# Design review: a minibinder for microsporidian RNA polymerase II

The target is DNA-directed RNA polymerase II from Microsporidia, possibly a single domain of it.

Target sequence: MASTRKVTMNYVGNTRNTIELRIEDETHTLGNLLSEELLEDKRCLFSAYRVEHPADTHVFLRLTADRDCQVRDLLLETLKRVEEETTSLMNQLKGF

Starting binder sequence: SFMGKLQRYKNFLVFLNFRKDLHSSFPGDKDIAKTLKFHEAQEKELTADVKEDTPIYIKRLNQ

Structure prediction before any mutation:
Amino acid sequence: MASTRKVTMNYVGNTRNTIELRIEDETHTLGNLLSEELLEDKRCLFSAYRVEHPADTHVFLRLTADRDCQVRDLLLETLKRVEEETTSLMNQLKGF
Amino acid sequence: SFMGKLQRYKNFLVFLNFRKDLHSSFPGDKDIAKTLKFHEAQEKELTADVKEDTPIYIKRLNQ
């Protein structure tokens, strides 16, 4: 029986600096949050999400990185930055 | 503000779930494994705190 993949990732176009993610069981919440966090990085030239139909249970997210940056690295480093920022926040809250 | 910090914490749980889905969707991808360490113990702690919304945790956030 084939395994179920919640996330797929495909390069778009010929330049290898744009990828599109299809993310199952997510819609506007992750789409908005992730696209906004990616745009905080100066190396991110484009980041947007779309939900093709209102009843869909998946979201598409496309991002383009500067030519000096690998687009996969942009995605992964953004997620790492969010984790580091949240860990710092949690330490502050626990210090109350 | 307090509400802004709480919203960022809840937003992180959304990202944490996405990180889990990345790990499960690309098993053996060394870039994902190296960059996004999966911290199961920390995940359980964070998820329990926010999901249960305990009175003590909420009291500390309101101070």

All structures and changes in binding described here are computed predictions, unconfirmed by measurement.

## Helix 1 and the loop at the target's strands

The first candidate mutates the starting binder with F18Y and F26P. Put simply, the pair is predicted to make it stick far less tightly. Binder F18 originally sits among target V7, I23, L30, L34 and L79, while F26, in the binder's loop, rests on target V7, T8 and M9. The variant cannot be placed reliably. A hydroxyl in a nonpolar pocket and the loss of the loop's aromatic ring are both plausible costs. The start remains the working design.

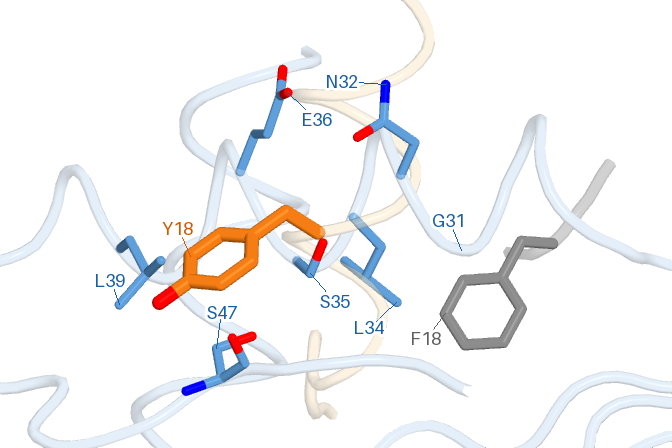
F18Y is overlaid on the earlier pose near target N32, L34 and S35, with the old side chain gray, the new one orange and target residues blue. The close-ups each come from a single predicted structure, whose polar contacts are dashed; some don't hold up in repeat predictions, and the text doesn't count them.

Next come D21I and S25F, both in helix 1. Here the mutations sharply lower predicted binding. Binder D21 lies against target K6, and binder S25 hydrogen-bonds with target R5 and the backbone of K6 and V7. No dependable pose emerges afterward. Phenylalanine lacks serine's hydroxyl and may crowd the strand, though isoleucine could share the blame.

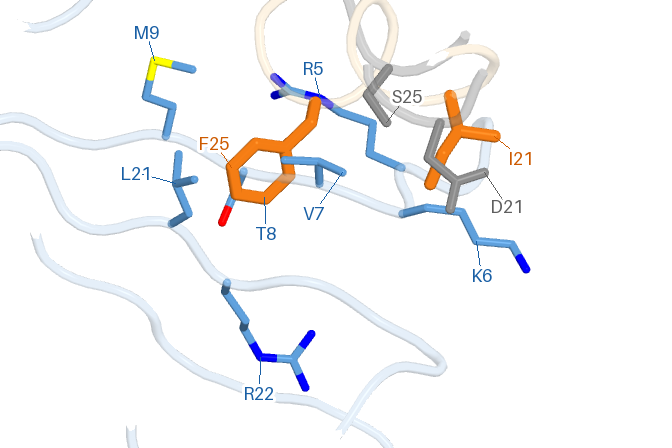
S25F and D21I are overlaid on the earlier pose beside target R5, K6, V7 and M9.

## Helix 2 at the target's C-terminal end

D49L is tested alone, and the computed verdict is strongly detrimental. Binder D49, in helix 2, has no persistent contact with the target, and the leucine variant finds no clear binding position. The contacts do not explain this loss, and the mutation is set aside.

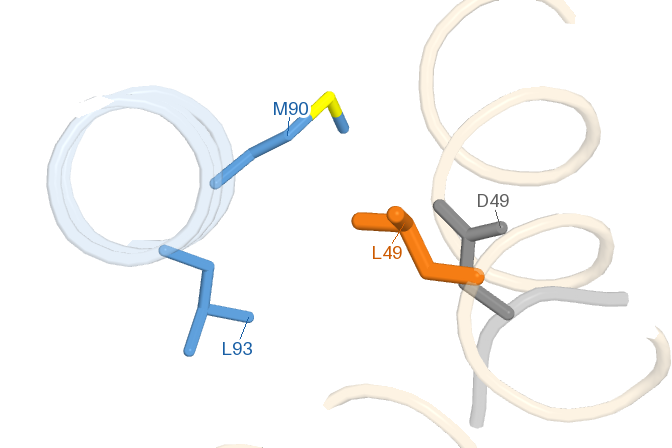
D49L is shown with target M90 and L93.

The next candidate carries D53K, a turn farther along helix 2, and is predicted to outperform the working design. The aspartate has no stable partner, whereas the lysine hydrogen-bonds to the backbone of target L93 and lies against L93 and F96. Binder F2 also gains contact with both. Lysine's reach probably helps, offering a nonpolar stem and a hydrogen-bonding tip. D53K is carried forward.

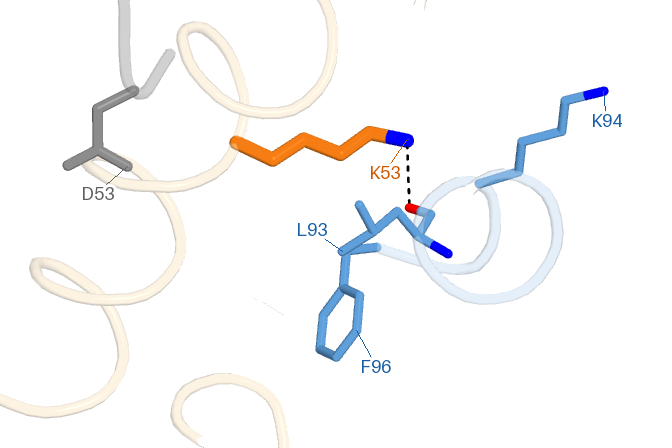
D53K is shown near target L93, K94 and F96, with the old binder overlaid on the new pose.

## Helix 1 across the target's helices and strands

N11D and D21Y are paired in helix 1. Binding-wise, the variant is essentially unchanged in the prediction. Binder position 11 touches target L33 with either side chain. Tyrosine at 21 keeps the contact with target K6 and adds V7, I23 and E26. The broader contact brings no net benefit in this pairing, and neither mutation is kept.

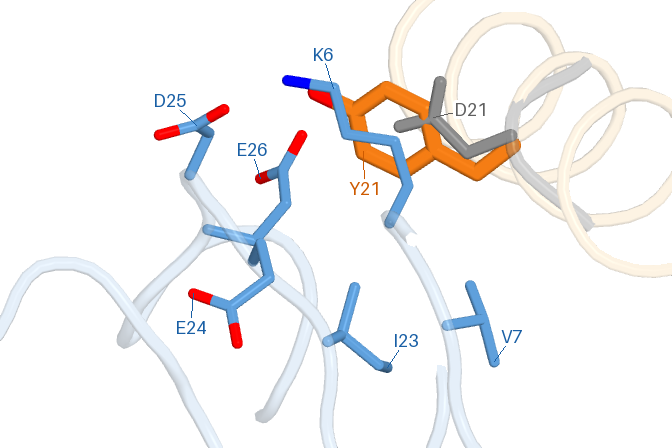
D21Y is shown with target K6, V7, I23 and E26.

Another candidate combines F15L in helix 1 with T35A in helix 2. In short, it is expected to stick about as before. Leucine meets the same target residues as phenylalanine, namely L33, L34, E37 and V82, and alanine still touches target L76. Smaller nonpolar side chains appear adequate here, but the working design stays as it is.

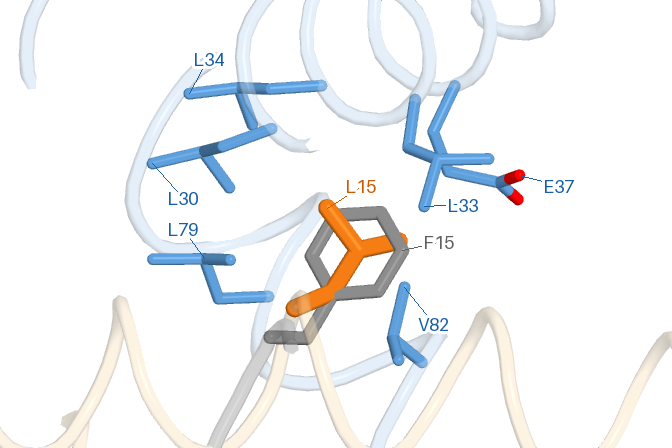
F15L is shown among target L33, L34, E37 and V82.

F15W and D21V follow. Here modelled binding falls steeply. With no trustworthy pose, the fate of the contacts from binder F15 to target L33, L34, E37 and V82, and from binder D21 to target K6, is unknown. Tryptophan may be too large for a site that accepts phenylalanine or leucine. Valine, like the earlier isoleucine at 21, is also beta-branched and may weaken the helix. Both mutations are dropped.

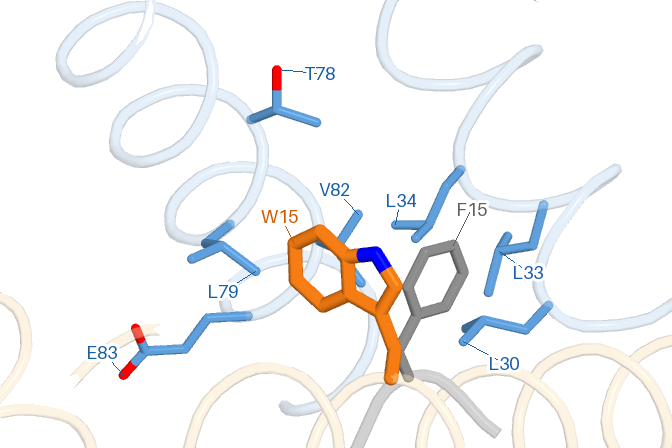
F15W is shown among target L30, L33, L34, L79 and V82.

For L22I in helix 1 with D49E in helix 2, the computed verdict is inconsequential. Isoleucine retains leucine's contact with target V7 and adds K6. Binder D49 only grazes target K94, and glutamate finds no lasting partner. The pose moves, but these chemically conservative changes seem to be absorbed. Neither is retained.

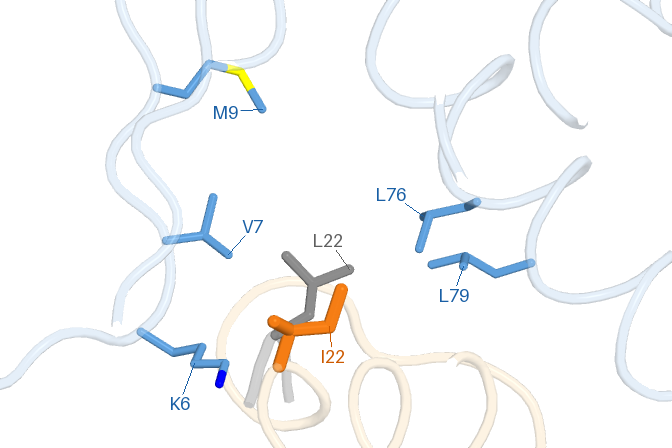
L22I is shown with target K6, V7 and M9.

## Along the target's C-terminal helix and neighboring strands

K5M in helix 1 and F38V in helix 2 together are predicted to outperform the working design by a wide margin. Methionine meets the same target residues as lysine: L89, Q92, L93 and F96. An uncharged chain plausibly suits this mostly nonpolar patch better. Valine stays against target E83 but lacks the backbone hydrogen bond seen with F38. Elsewhere, binder R8 and R19 gain hydrogen bonds to the backbone of target E85 and L79, respectively. Neither mutation can be credited alone, and both are carried forward.

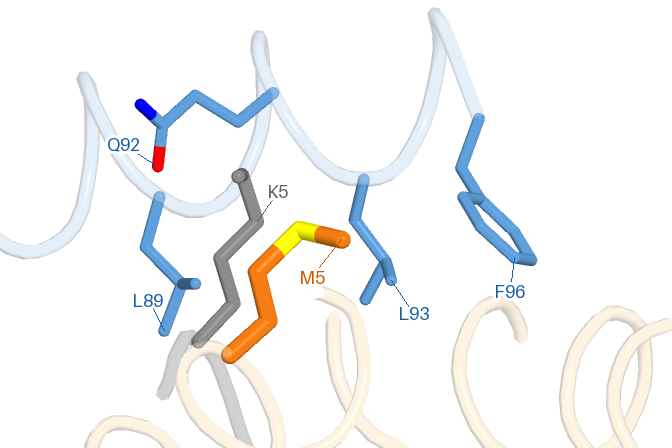
K5M is shown with target L89, Q92, L93 and F96.

The next candidate has S25W and D49V. In terms of predicted binding, it is impaired. Tryptophan reaches target M9, L21 and L75 and keeps a hydrogen bond to the V7 backbone, but serine's bonds to target R5 and K6 disappear. Valine at 49 adds target K94 to the existing L93 contact. Binder F15 also loses target L33 and E37, so the bulky ring may be displacing helix 1, although its effect is not isolated. The pair is rejected.

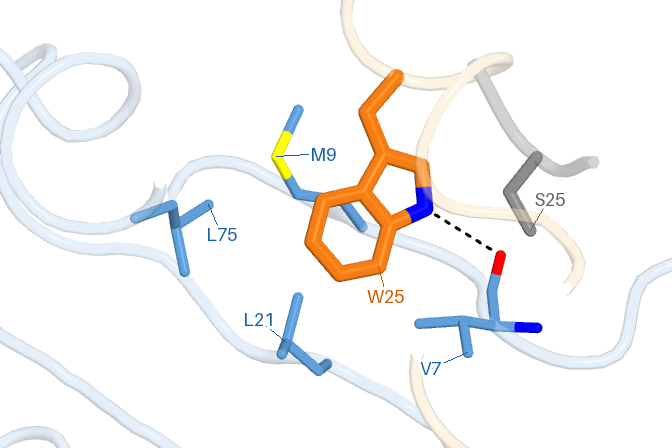
S25W is shown with target V7, M9, L21 and L75, with the old binder overlaid on the new pose.

R19A in helix 1 is combined with D29T in the loop. Put simply, the binder is predicted to hold on much less tightly. Alanine still touches target L79 but loses arginine's hydrogen bond to its backbone. Threonine gives up aspartate's salt bridge to target R72 and only brushes L76 and L79, and the binder shifts position. The lost salt bridge is a plausible cause, though the small alanine may contribute. Neither mutation is kept.

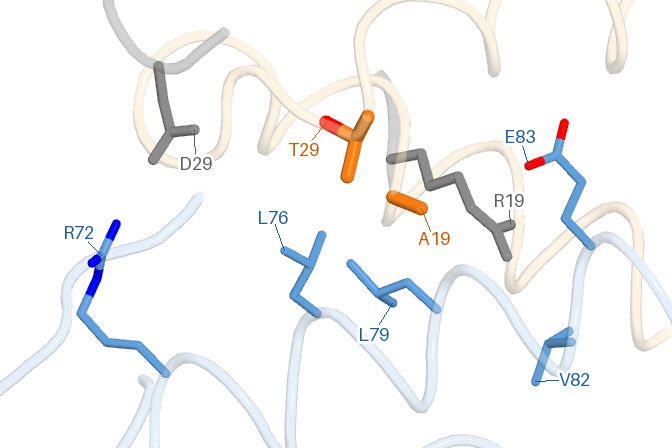
R19A and D29T are shown with target R72, L76, L79 and E83.

R19V is then paired with D49L. Here predicted binding rises. Valine keeps contact with target L79 without arginine's hydrogen bond, suggesting that this bond is dispensable. Where binder D49 touches only target L93, leucine spans M90, L93 and K94, a surface that could suit its nonpolar chain. Yet D49L alone fares far worse in the starting binder, so any benefit seems to depend on R19V or the mutations already adopted. Both join the working design.

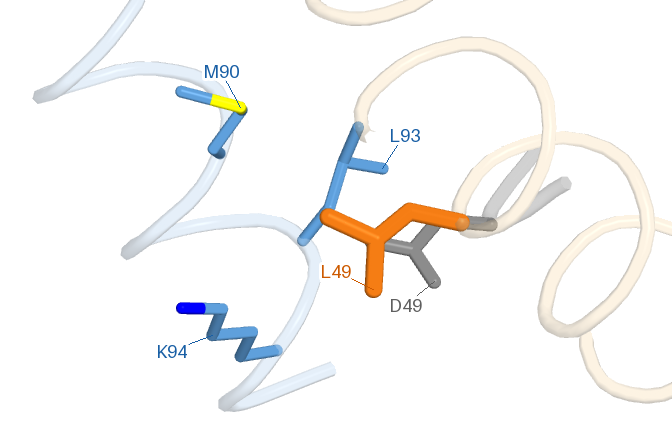
D49L is shown with target M90, L93 and K94.

For E45Q and L49Q, both in helix 2, the predicted verdict is neutral. Binder position 45 loses its salt bridge to target K94 but stays against M90. Glutamine at 49 keeps target M90 and L93, loses K94 and adds a hydrogen bond to the M90 backbone. These gains and losses may cancel, and the working design is unchanged.

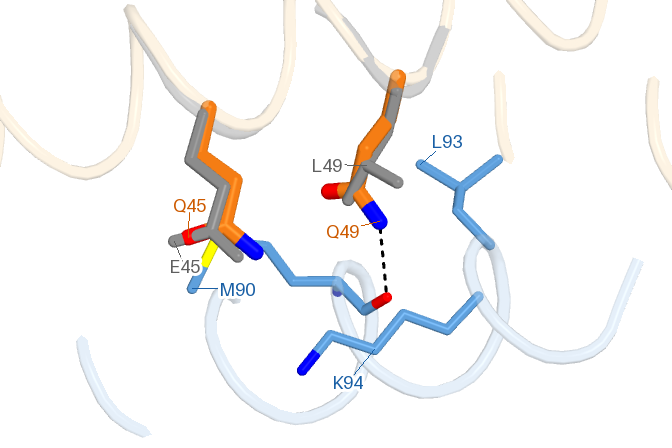
L49Q and E45Q are shown with target M90, L93 and K94.

## The edges of the interface

The candidate with D21R in helix 1 and I56M in helix 2 roughly matches the working design in the prediction. Binder D21 sits near the like-charged target E26. Arginine forms a salt bridge there, keeps target K6 and hydrogen-bonds to the backbone of E24 and D25. However, binder N17 loses its hydrogen bond to target E26, which may offset the gain. Either residue at binder position 56 only skims target F96. The pair is not adopted.

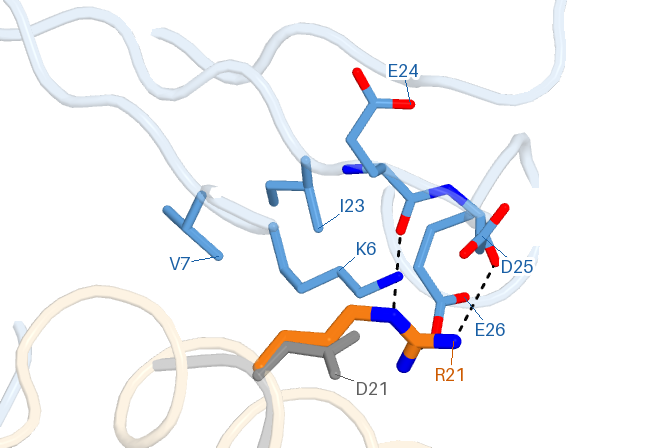
D21R is shown with target K6, E24, D25 and E26.

N11V in helix 1 comes with D31M in helix 2. Binding-wise, the modelled result is about the same. Valine touches target L33 as asparagine does. Methionine keeps target L76 but loses aspartate's contact and salt bridge with R72, so that particular bridge appears expendable. The working design stands.

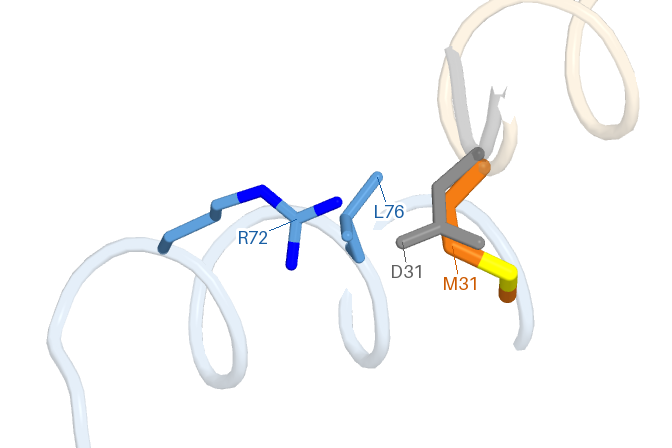
D31M is shown with target R72 and L76.

With M5L and D21K, both in helix 1, the binder is expected to stick much as before. Leucine retains target L89, Q92 and L93 but no longer reaches F96. Lysine behaves like arginine at 21, keeping target K6, pairing with E26 and bonding to the backbone of E24 and D25. Correcting the charge again gives no net gain, perhaps because water competes for these polar groups. Neither mutation is kept.

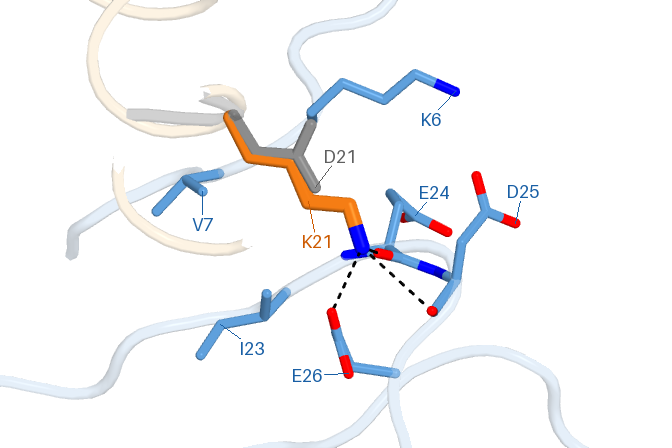
D21K is shown with target K6, E24, D25 and E26.

## The whole interface

The best design overall carries K5M, R19V, F38V, D49L and D53K. It is predicted to bind far better than the start, with a confidently modelled interface.

Final binder sequence: SFMGMLQRYKNFLVFLNFVKDLHSSFPGDKDIAKTLKVHEAQEKELTALVKEKTPIYIKRLNQ

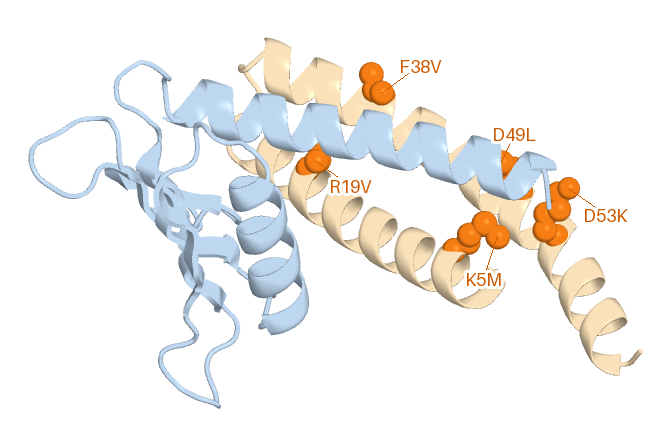
The final complex is shown with the target pale blue, the binder pale orange and side chains that differ from the start as orange spheres.

The predictions favor a binder that covers target L89, M90, L93 and F96. Lysine at binder position 53 is the only individually demonstrated gain. Methionine or leucine at 5 and leucine or glutamine at 49 also suit this patch, though that evidence comes from paired mutations, and leucine at 49 depends on its context. Valines at binder positions 19 and 38 fit against target L79 and E83.

Across the rest of the site, the favored designs keep binder F18 in the nonpolar pocket, F26 on the strand, phenylalanine or leucine at 15, a small hydrogen-bonding serine at 25, and D29 opposite target R72. Binder positions 11, 31 and 45 appear more tolerant, and extra contacts from position 21 bring no predicted advantage.

The predictions argue against tyrosine at binder position 18, proline at 26, large aromatics at 25, tryptophan at 15, beta-branched residues at 21, and alanine at 19 combined with loss of the acid at 29. Each of these warnings rests on double mutations, so the responsible residue remains uncertain.